The target is the Gsl2172 protein from Gloeobacterales.

Target sequence: MLILNKASVDLCPIRRSRRSGIEVGLKFGDHLFYPCSNFAATEMREAIAFYRSCPGSSLIVSDEDGFQVWCNLPNLETVDAVGEKELSTVAA

Starting minibinder: SLRKIMEEIIEFVAKEIPDFSPIEINYLYSLMNIATSGGGGAKKARKEFVRLMTEMARPIKFLAQTKKEKRIAKKLEKLVKKLKSQ

Predicted complex (target, then binder):
Amino acid sequence: MLILNKASVDLCPIRRSRRSGIEVGLKFGDHLFYPCSNFAATEMREAIAFYRSCPGSSLIVSDEDGFQVWCNLPNLETVDAVGEKELSTVAA
Amino acid sequence: SLRKIMEEIIEFVAKEIPDFSPIEINYLYSLMNIATSGGGGAKKARKEFVRLMTEMARPIKFLAQTKKEKRIAKKLEKLVKKLKSQ
Repeated sequence: MLILNKASVDLCPIRRSRRSGIEVGLKFGDHLFYPCSNFAATEMREAIAFYRSCPGSSLIVSDEDGFQVWCNLPNLETVDAVGEKELSTVAA
Repeated sequence: SLRKIMEEIIEFVAKEIPDFSPIEINYLYSLMNIATSGGGGAKKARKEFVRLMTEMARPIKFLAQTKKEKRIAKKLEKLVKKLKSQ
């Protein structure tokens, strides 16, 4: 598991479903992620345990406040395809 | 060489550490290719690769309980130290 720095990740608008509002997502490689859970800076063990328990791919992102686990959803790509060309140029 | 050490680390973590997803492994290969390209962004990619390996080595050591896990954590520390000496 990599611990990514939140300042270096690429945030983008996403929609989990056709009826949901637009929320902040994370673009990483060819995949989109949504925020699953937050953990305090003292809760690294708990964040890793949550990462391990995810049925799909997940990412750990850190900042000065703690750890976030972001989860992958394949259908998030449909929101990204709605004319956001700048989102498709992000490597990382 | 820098590329050989980076490849050795990526292959080691992919084989021995189950906490790495294919998405994360592919990202490490991408950083290595940029870092060894000689182009713009190579220094930044190298710095990020070193930071990621350094920051990952700590939780791997922290969580190691079995003899096998402790051996893996020690080997990872050696590889990261070798990487930093390049």

The structures here are all computer models, so every effect on binding is a prediction and not a measurement.

The first trial changes the binder's Pro59 to Ile, and the result is predicted to bind better. Proline, in the binder's third helix, rested against the target's Met1. Isoleucine packs against the target's Ile3 and Met44 instead, and the binder's Met56 gains a contact with target Leu2. A branched, greasy side chain probably suits these nonpolar neighbors, and removing proline may also steady the helix. This design becomes the current lead.

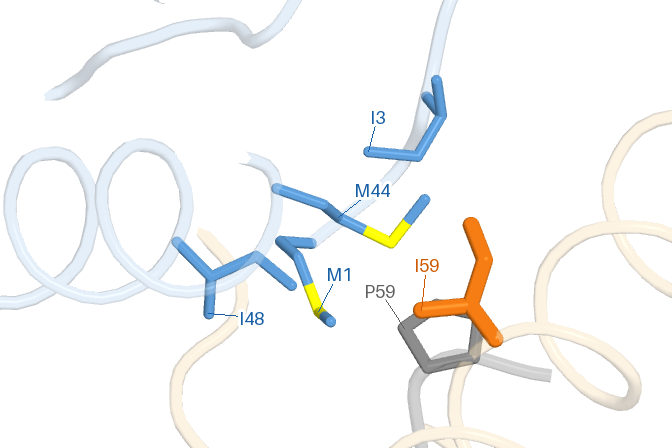
Pro59 to Ile near target Met1, Ile3, Met44 and Ile48, with the old side chain in gray, the new one in orange and target residues in blue. Throughout, dashed lines are the polar contacts of just the one model drawn; the text follows the consensus of the predictions, so the two can differ.

The second trial combines Met56 to Asp with Ser85 to Ala, and it outperforms the current lead in silico. Met56 lay against target Leu2, whereas the shorter aspartate only grazes target Met1 and Leu2. Position 85, in the fourth helix, has no lasting target contact with either residue. The contacts don't explain the gain, and neither change can claim it alone. Both are carried forward.

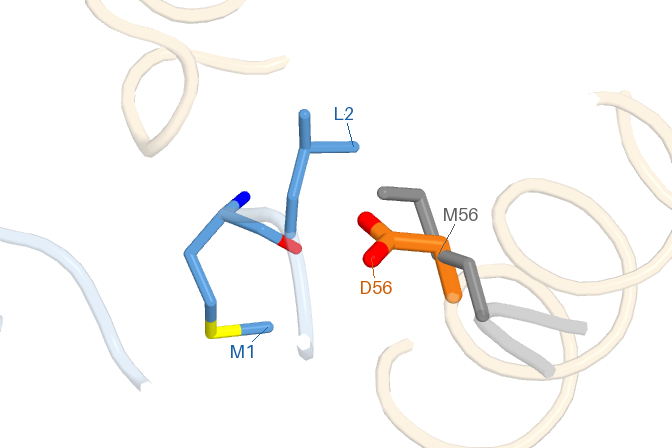
Met56 to Asp, beside target Met1 and Leu2.

Next come Asp19 to Tyr and Arg51 to Asp. By the model, this variant is far less likely to bind. The binder's Asp19, in a loop, formed a salt bridge with target Arg52 and used its backbone to hydrogen bond with target Met1 and Tyr51. The binder's Arg51 hydrogen bonded to the backbone of target Ile3. The variant cannot be placed reliably on the target. Losing either the salt bridge or arginine's hydrogen bond could be responsible, and both changes are dropped.

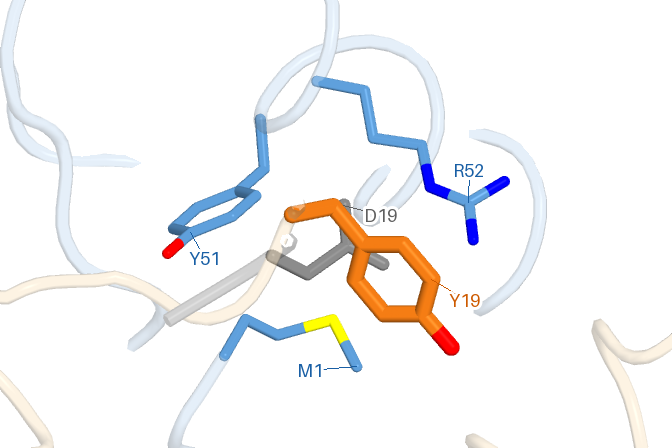
Asp19 to Tyr, overlaid on the earlier design's pose, with target Met1, Tyr51 and Arg52.

Changing Leu28 to Lys is expected to hurt badly. Leu28 sits in the binder's second helix and packs against target Leu2; with lysine there, no trustworthy binding arrangement emerges. Burying a charge beside a leucine is costly, which may be the reason. Leu28 stays.

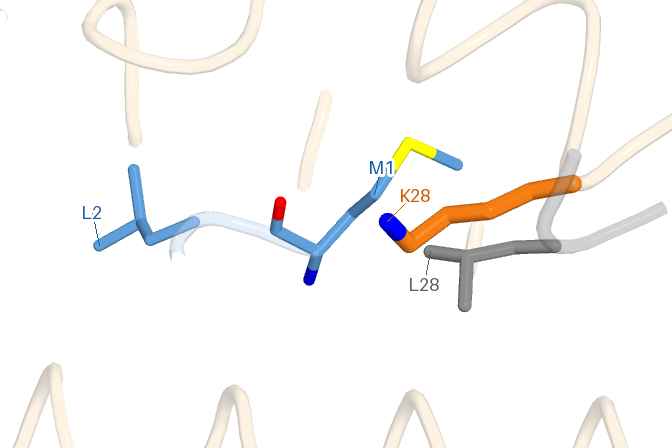
Leu28 to Lys, near target Met1 and Leu2.

With Glu24 to Tyr and Glu48 to Leu, predicted affinity is much lower. Glu24, in the second helix, hydrogen bonded to target Tyr51 and the backbone of target Leu2, while also touching those residues, Met1 and Leu59. Glu48 had no consistent target contact. The variant's position is uncertain. A bulky ring replacing such a well-connected carboxylate is the likelier cause, though the pair cannot be separated. Neither is kept.

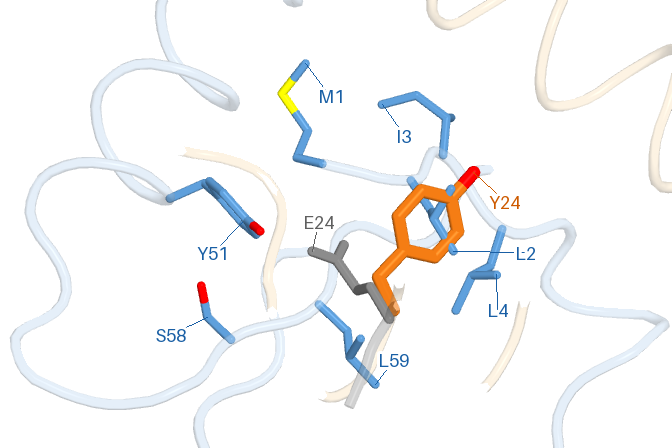
Glu24 to Tyr, overlaid on the earlier design's pose, with target Met1, Leu2, Ile3, Leu4, Tyr51, Ser58 and Leu59.

The sixth trial pairs Arg51 to Met with Ile59 to Met, and it underperforms in silico by a wide margin. The binder sits differently on the target. Position 51 trades its hydrogen bond to the backbone of target Ile3 for contact with target Arg52. Position 59 leaves target Met1, Ile3 and Met44 for Leu2, Ser57 and Ser58. Methionine cannot donate arginine's hydrogen bonds and lacks isoleucine's compact shape, so either change might have unseated the binder. The current lead stands.

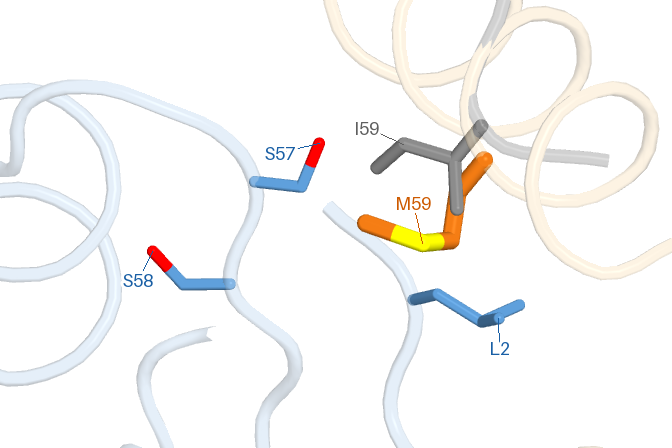
Ile59 to Met, with the old binder overlaid on the new pose, near target Leu2, Ser57 and Ser58.

After Ile23 to Pro, the design is predicted to bind worse. Ile23, in the second helix, lay against target Phe28 and His31. Proline keeps those neighbors and adds target Phe33 and Ser57, but the binder's Asp19 loses its backbone hydrogen bond with target Met1. Proline's rigid ring may shift the nearby loop, at a cost the extra contacts do not repay. Isoleucine is retained.

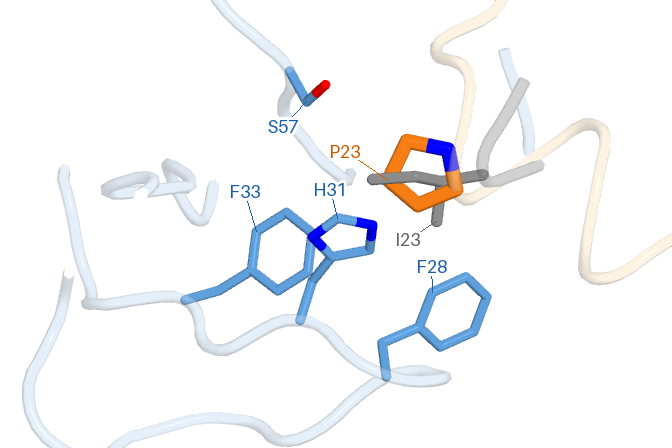
Ile23 to Pro, among target Phe28, His31, Phe33 and Ser57.

Leu28 to Gln together with Leu63 to Phe leaves the design much less likely to bind, by the model. Leu28 covered target Leu2, and Leu63, in the third helix, packed against target Arg45 and Ile48. No dependable pose is found for the variant. A polar residue at 28 would echo the trouble with lysine, but phenylalanine may also be too large at 63. Both are discarded.

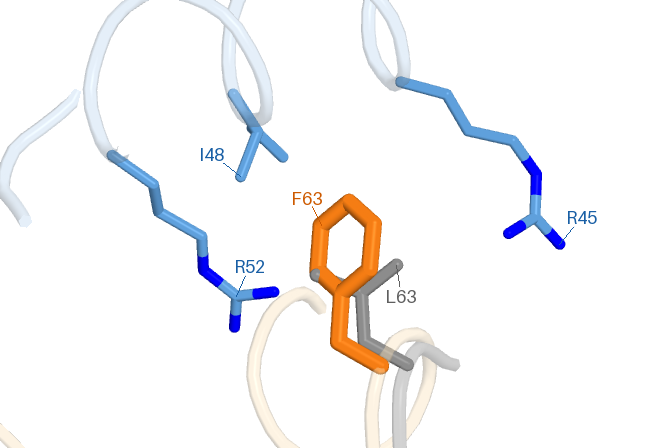
Leu63 to Phe, overlaid on the earlier design's pose, with target Arg45, Ile48 and Arg52.

The ninth trial changes the same positions, Leu28 to Met and Leu63 to Ile. Predicted affinity is about the same. Methionine packs against target Leu2 as leucine did, and isoleucine keeps target Ile48 while losing Arg45. Both sites appear to tolerate nonpolar residues of similar size, at least in combination. The current lead keeps its leucines.

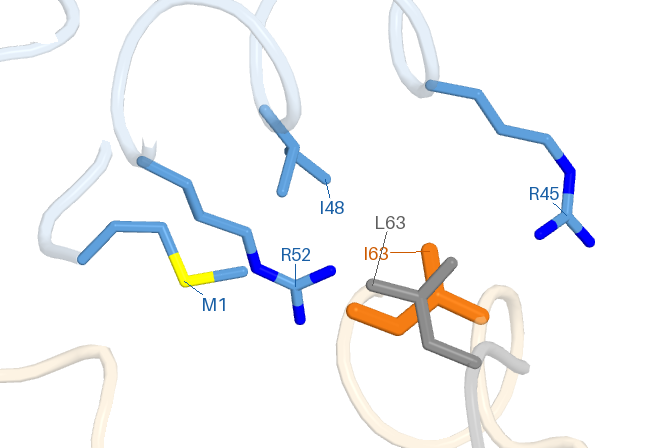
Leu63 to Ile, near target Met1, Arg45, Ile48 and Arg52.

Asp19 to Trp, on its own, is expected to hurt. Tryptophan lies against target Met1, Tyr51 and Arg52 and preserves the backbone hydrogen bond to Tyr51. However, the salt bridge with Arg52 and the backbone hydrogen bond with Met1 disappear. A large ring apparently cannot make up for them, and aspartate remains.

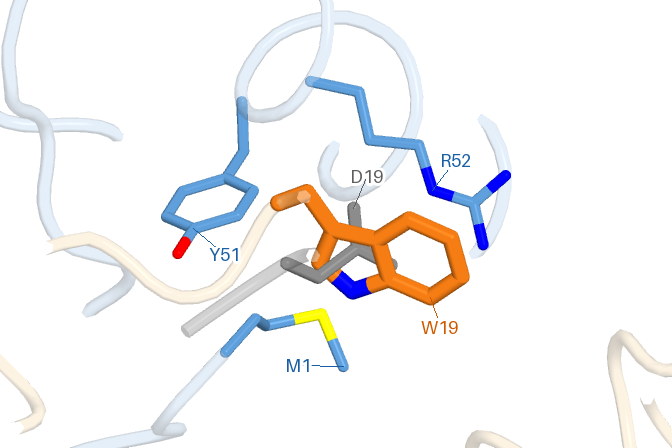
Asp19 to Trp, beside target Met1, Tyr51 and Arg52.

The eleventh trial makes two changes, Ile17 to His and Glu55 to Val, and the design is predicted to bind better. Loop position 17 goes from no regular target contact to brushing target Met1. In the third helix, valine packs against target Ile3 as glutamate did, and is plausibly a better match for that nonpolar side chain. The binder's Asp56 also gains a hydrogen bond to the backbone of target Met1. The credit cannot be divided, and both changes join the current lead.

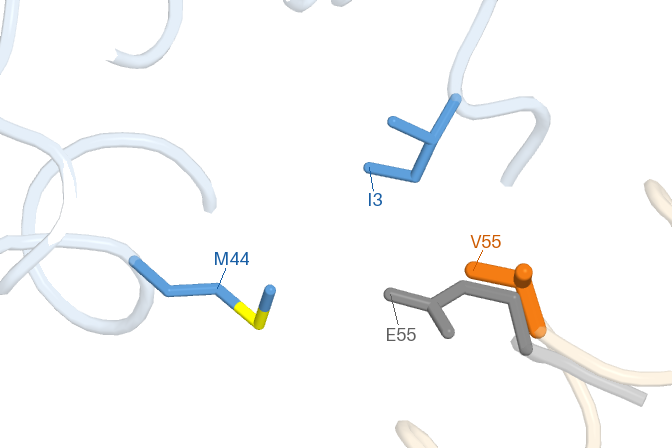
Glu55 to Val, near target Ile3 and Met44.

With Asp56 to Glu, the design underperforms in silico. Glutamate touches target Met1 but loses aspartate's hydrogen bond to its backbone, and the binder's Phe20 loses contact with Met1 too. The charge is unchanged, so the extra carbon probably puts the carboxylate out of position. Asp56 stays.

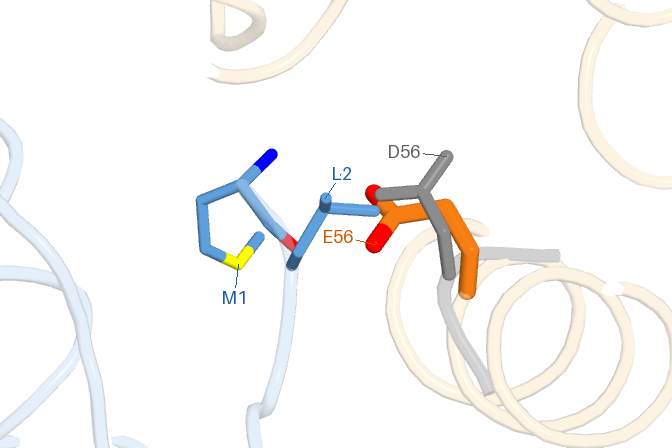
Asp56 to Glu, beside target Met1 and Leu2.

For Leu63 to Ala, predicted affinity is lower. Leucine reached target Arg45 and Ile48, while alanine merely skims target Arg52. A methyl group seems too short to cover this part of the target's helix, so leucine is kept.

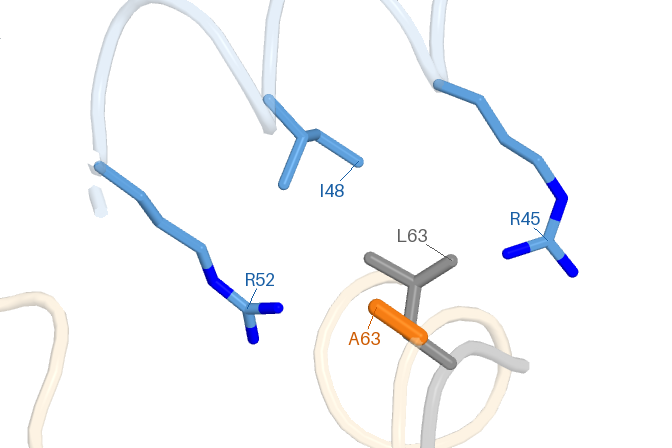
Leu63 to Ala, near target Arg45, Ile48 and Arg52.

Combining Val55 to Thr with Ile59 to Val gives a design predicted to bind far worse. Both original residues packed against target Ile3, and Ile59 also met target Met44. The variant has no convincing placement. Threonine adds a hydroxyl and valine removes a carbon, so together they may weaken the nonpolar cover over Ile3. Either could matter more, and neither is carried forward.

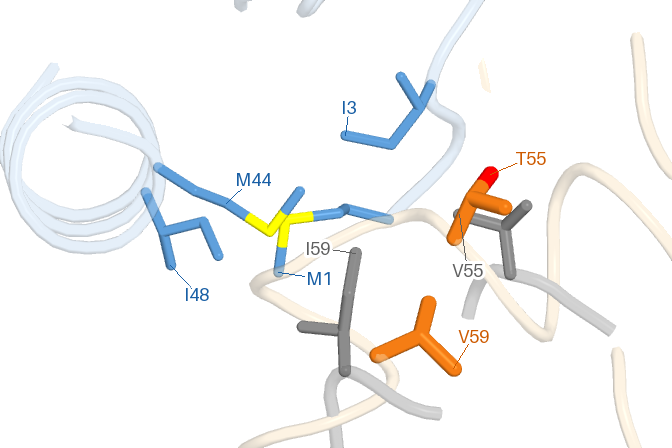
Ile59 to Val and Val55 to Thr, overlaid on the earlier design's pose, with target Met1, Ile3, Met44 and Ile48.

Leu52 to Asp makes binding far less likely, by the model. Leu52, in the third helix, packed against target Leu2, and without it the binder finds no reliable position. As with lysine at 28, a charge beside Leu2 is the probable problem. The current lead is unchanged.

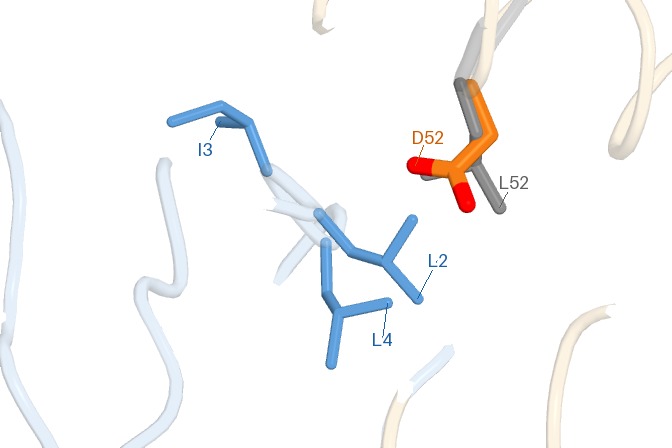
Leu52 to Asp, overlaid on the earlier design's pose, with target Leu2, Ile3 and Leu4.

Asp19 to Ile is expected to hurt severely. Isoleucine keeps the backbone hydrogen bonds with target Met1 and Tyr51 and still touches Met1 and Arg52. The salt bridge with Arg52 is gone, though, and the binder's Glu24 no longer packs against target Tyr51 and Leu59. Every replacement tried at 19 removed the negative charge and fared worse, which suggests that the charge matters. This change is dropped.

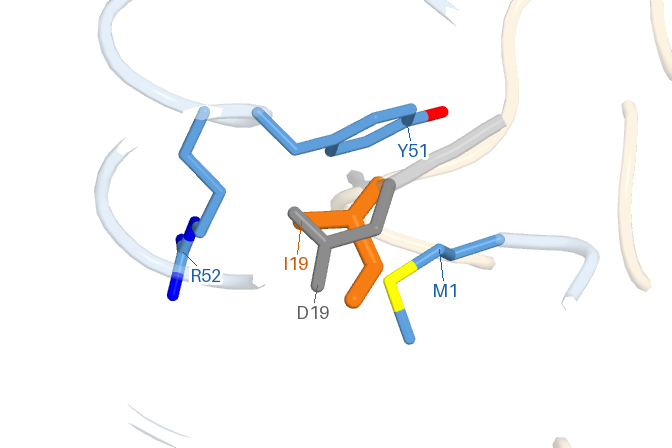
Asp19 to Ile, beside target Met1, Tyr51 and Arg52.

The best design overall comes from the eleventh trial and carries Ile17 to His, Glu55 to Val, Met56 to Asp, Pro59 to Ile and Ser85 to Ala. It is predicted to bind far better than the starting design, with a confidently modeled interface.

Final sequence: SLRKIMEEIIEFVAKEHPDFSPIEINYLYSLMNIATSGGGGAKKARKEFVRLMTVDARIIKFLAQTKKEKRIAKKLEKLVKKLKAQ

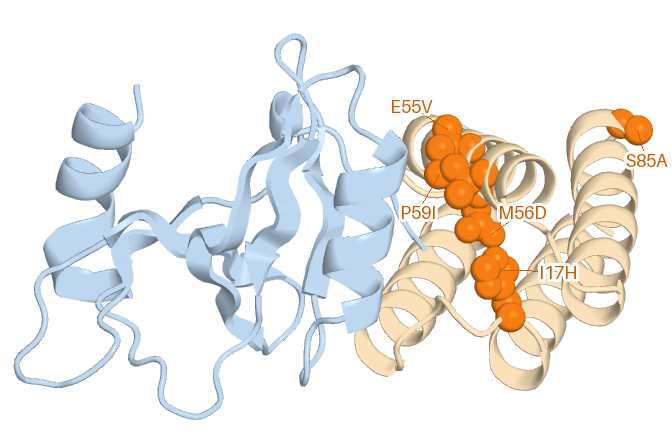
The final complex, with the target in pale blue, the binder in pale orange and side chains that differ from the start as orange spheres.

The predictions favor a binder that wraps the target's first three residues in nonpolar side chains. Binder Leu28 and Leu52, joined by Phe20 and Tyr27, surround target Leu2, while Val55 and Ile59 cover target Ile3, with Ile59 also reaching Met44. Farther out, binder Ile23 meets target Phe28, His31 and Phe33, and position 63 favors a leucine-sized residue against target Ile48.

The models also favor precisely placed polar groups. Binder Asp19 pairs with target Arg52, Glu24 bonds to target Tyr51, and Asp56, Glu24 and Arg51 bond to the backbones of target Met1, Leu2 and Ile3, respectively. The evidence for keeping Glu24 and Arg51 is less direct, since each was changed only alongside another residue. The predictions argue against charge at binder positions 28 and 52, losing the acid at 19, lengthening it at 56, proline at 23, and thinning the nonpolar contact at 63 or across 55 and 59.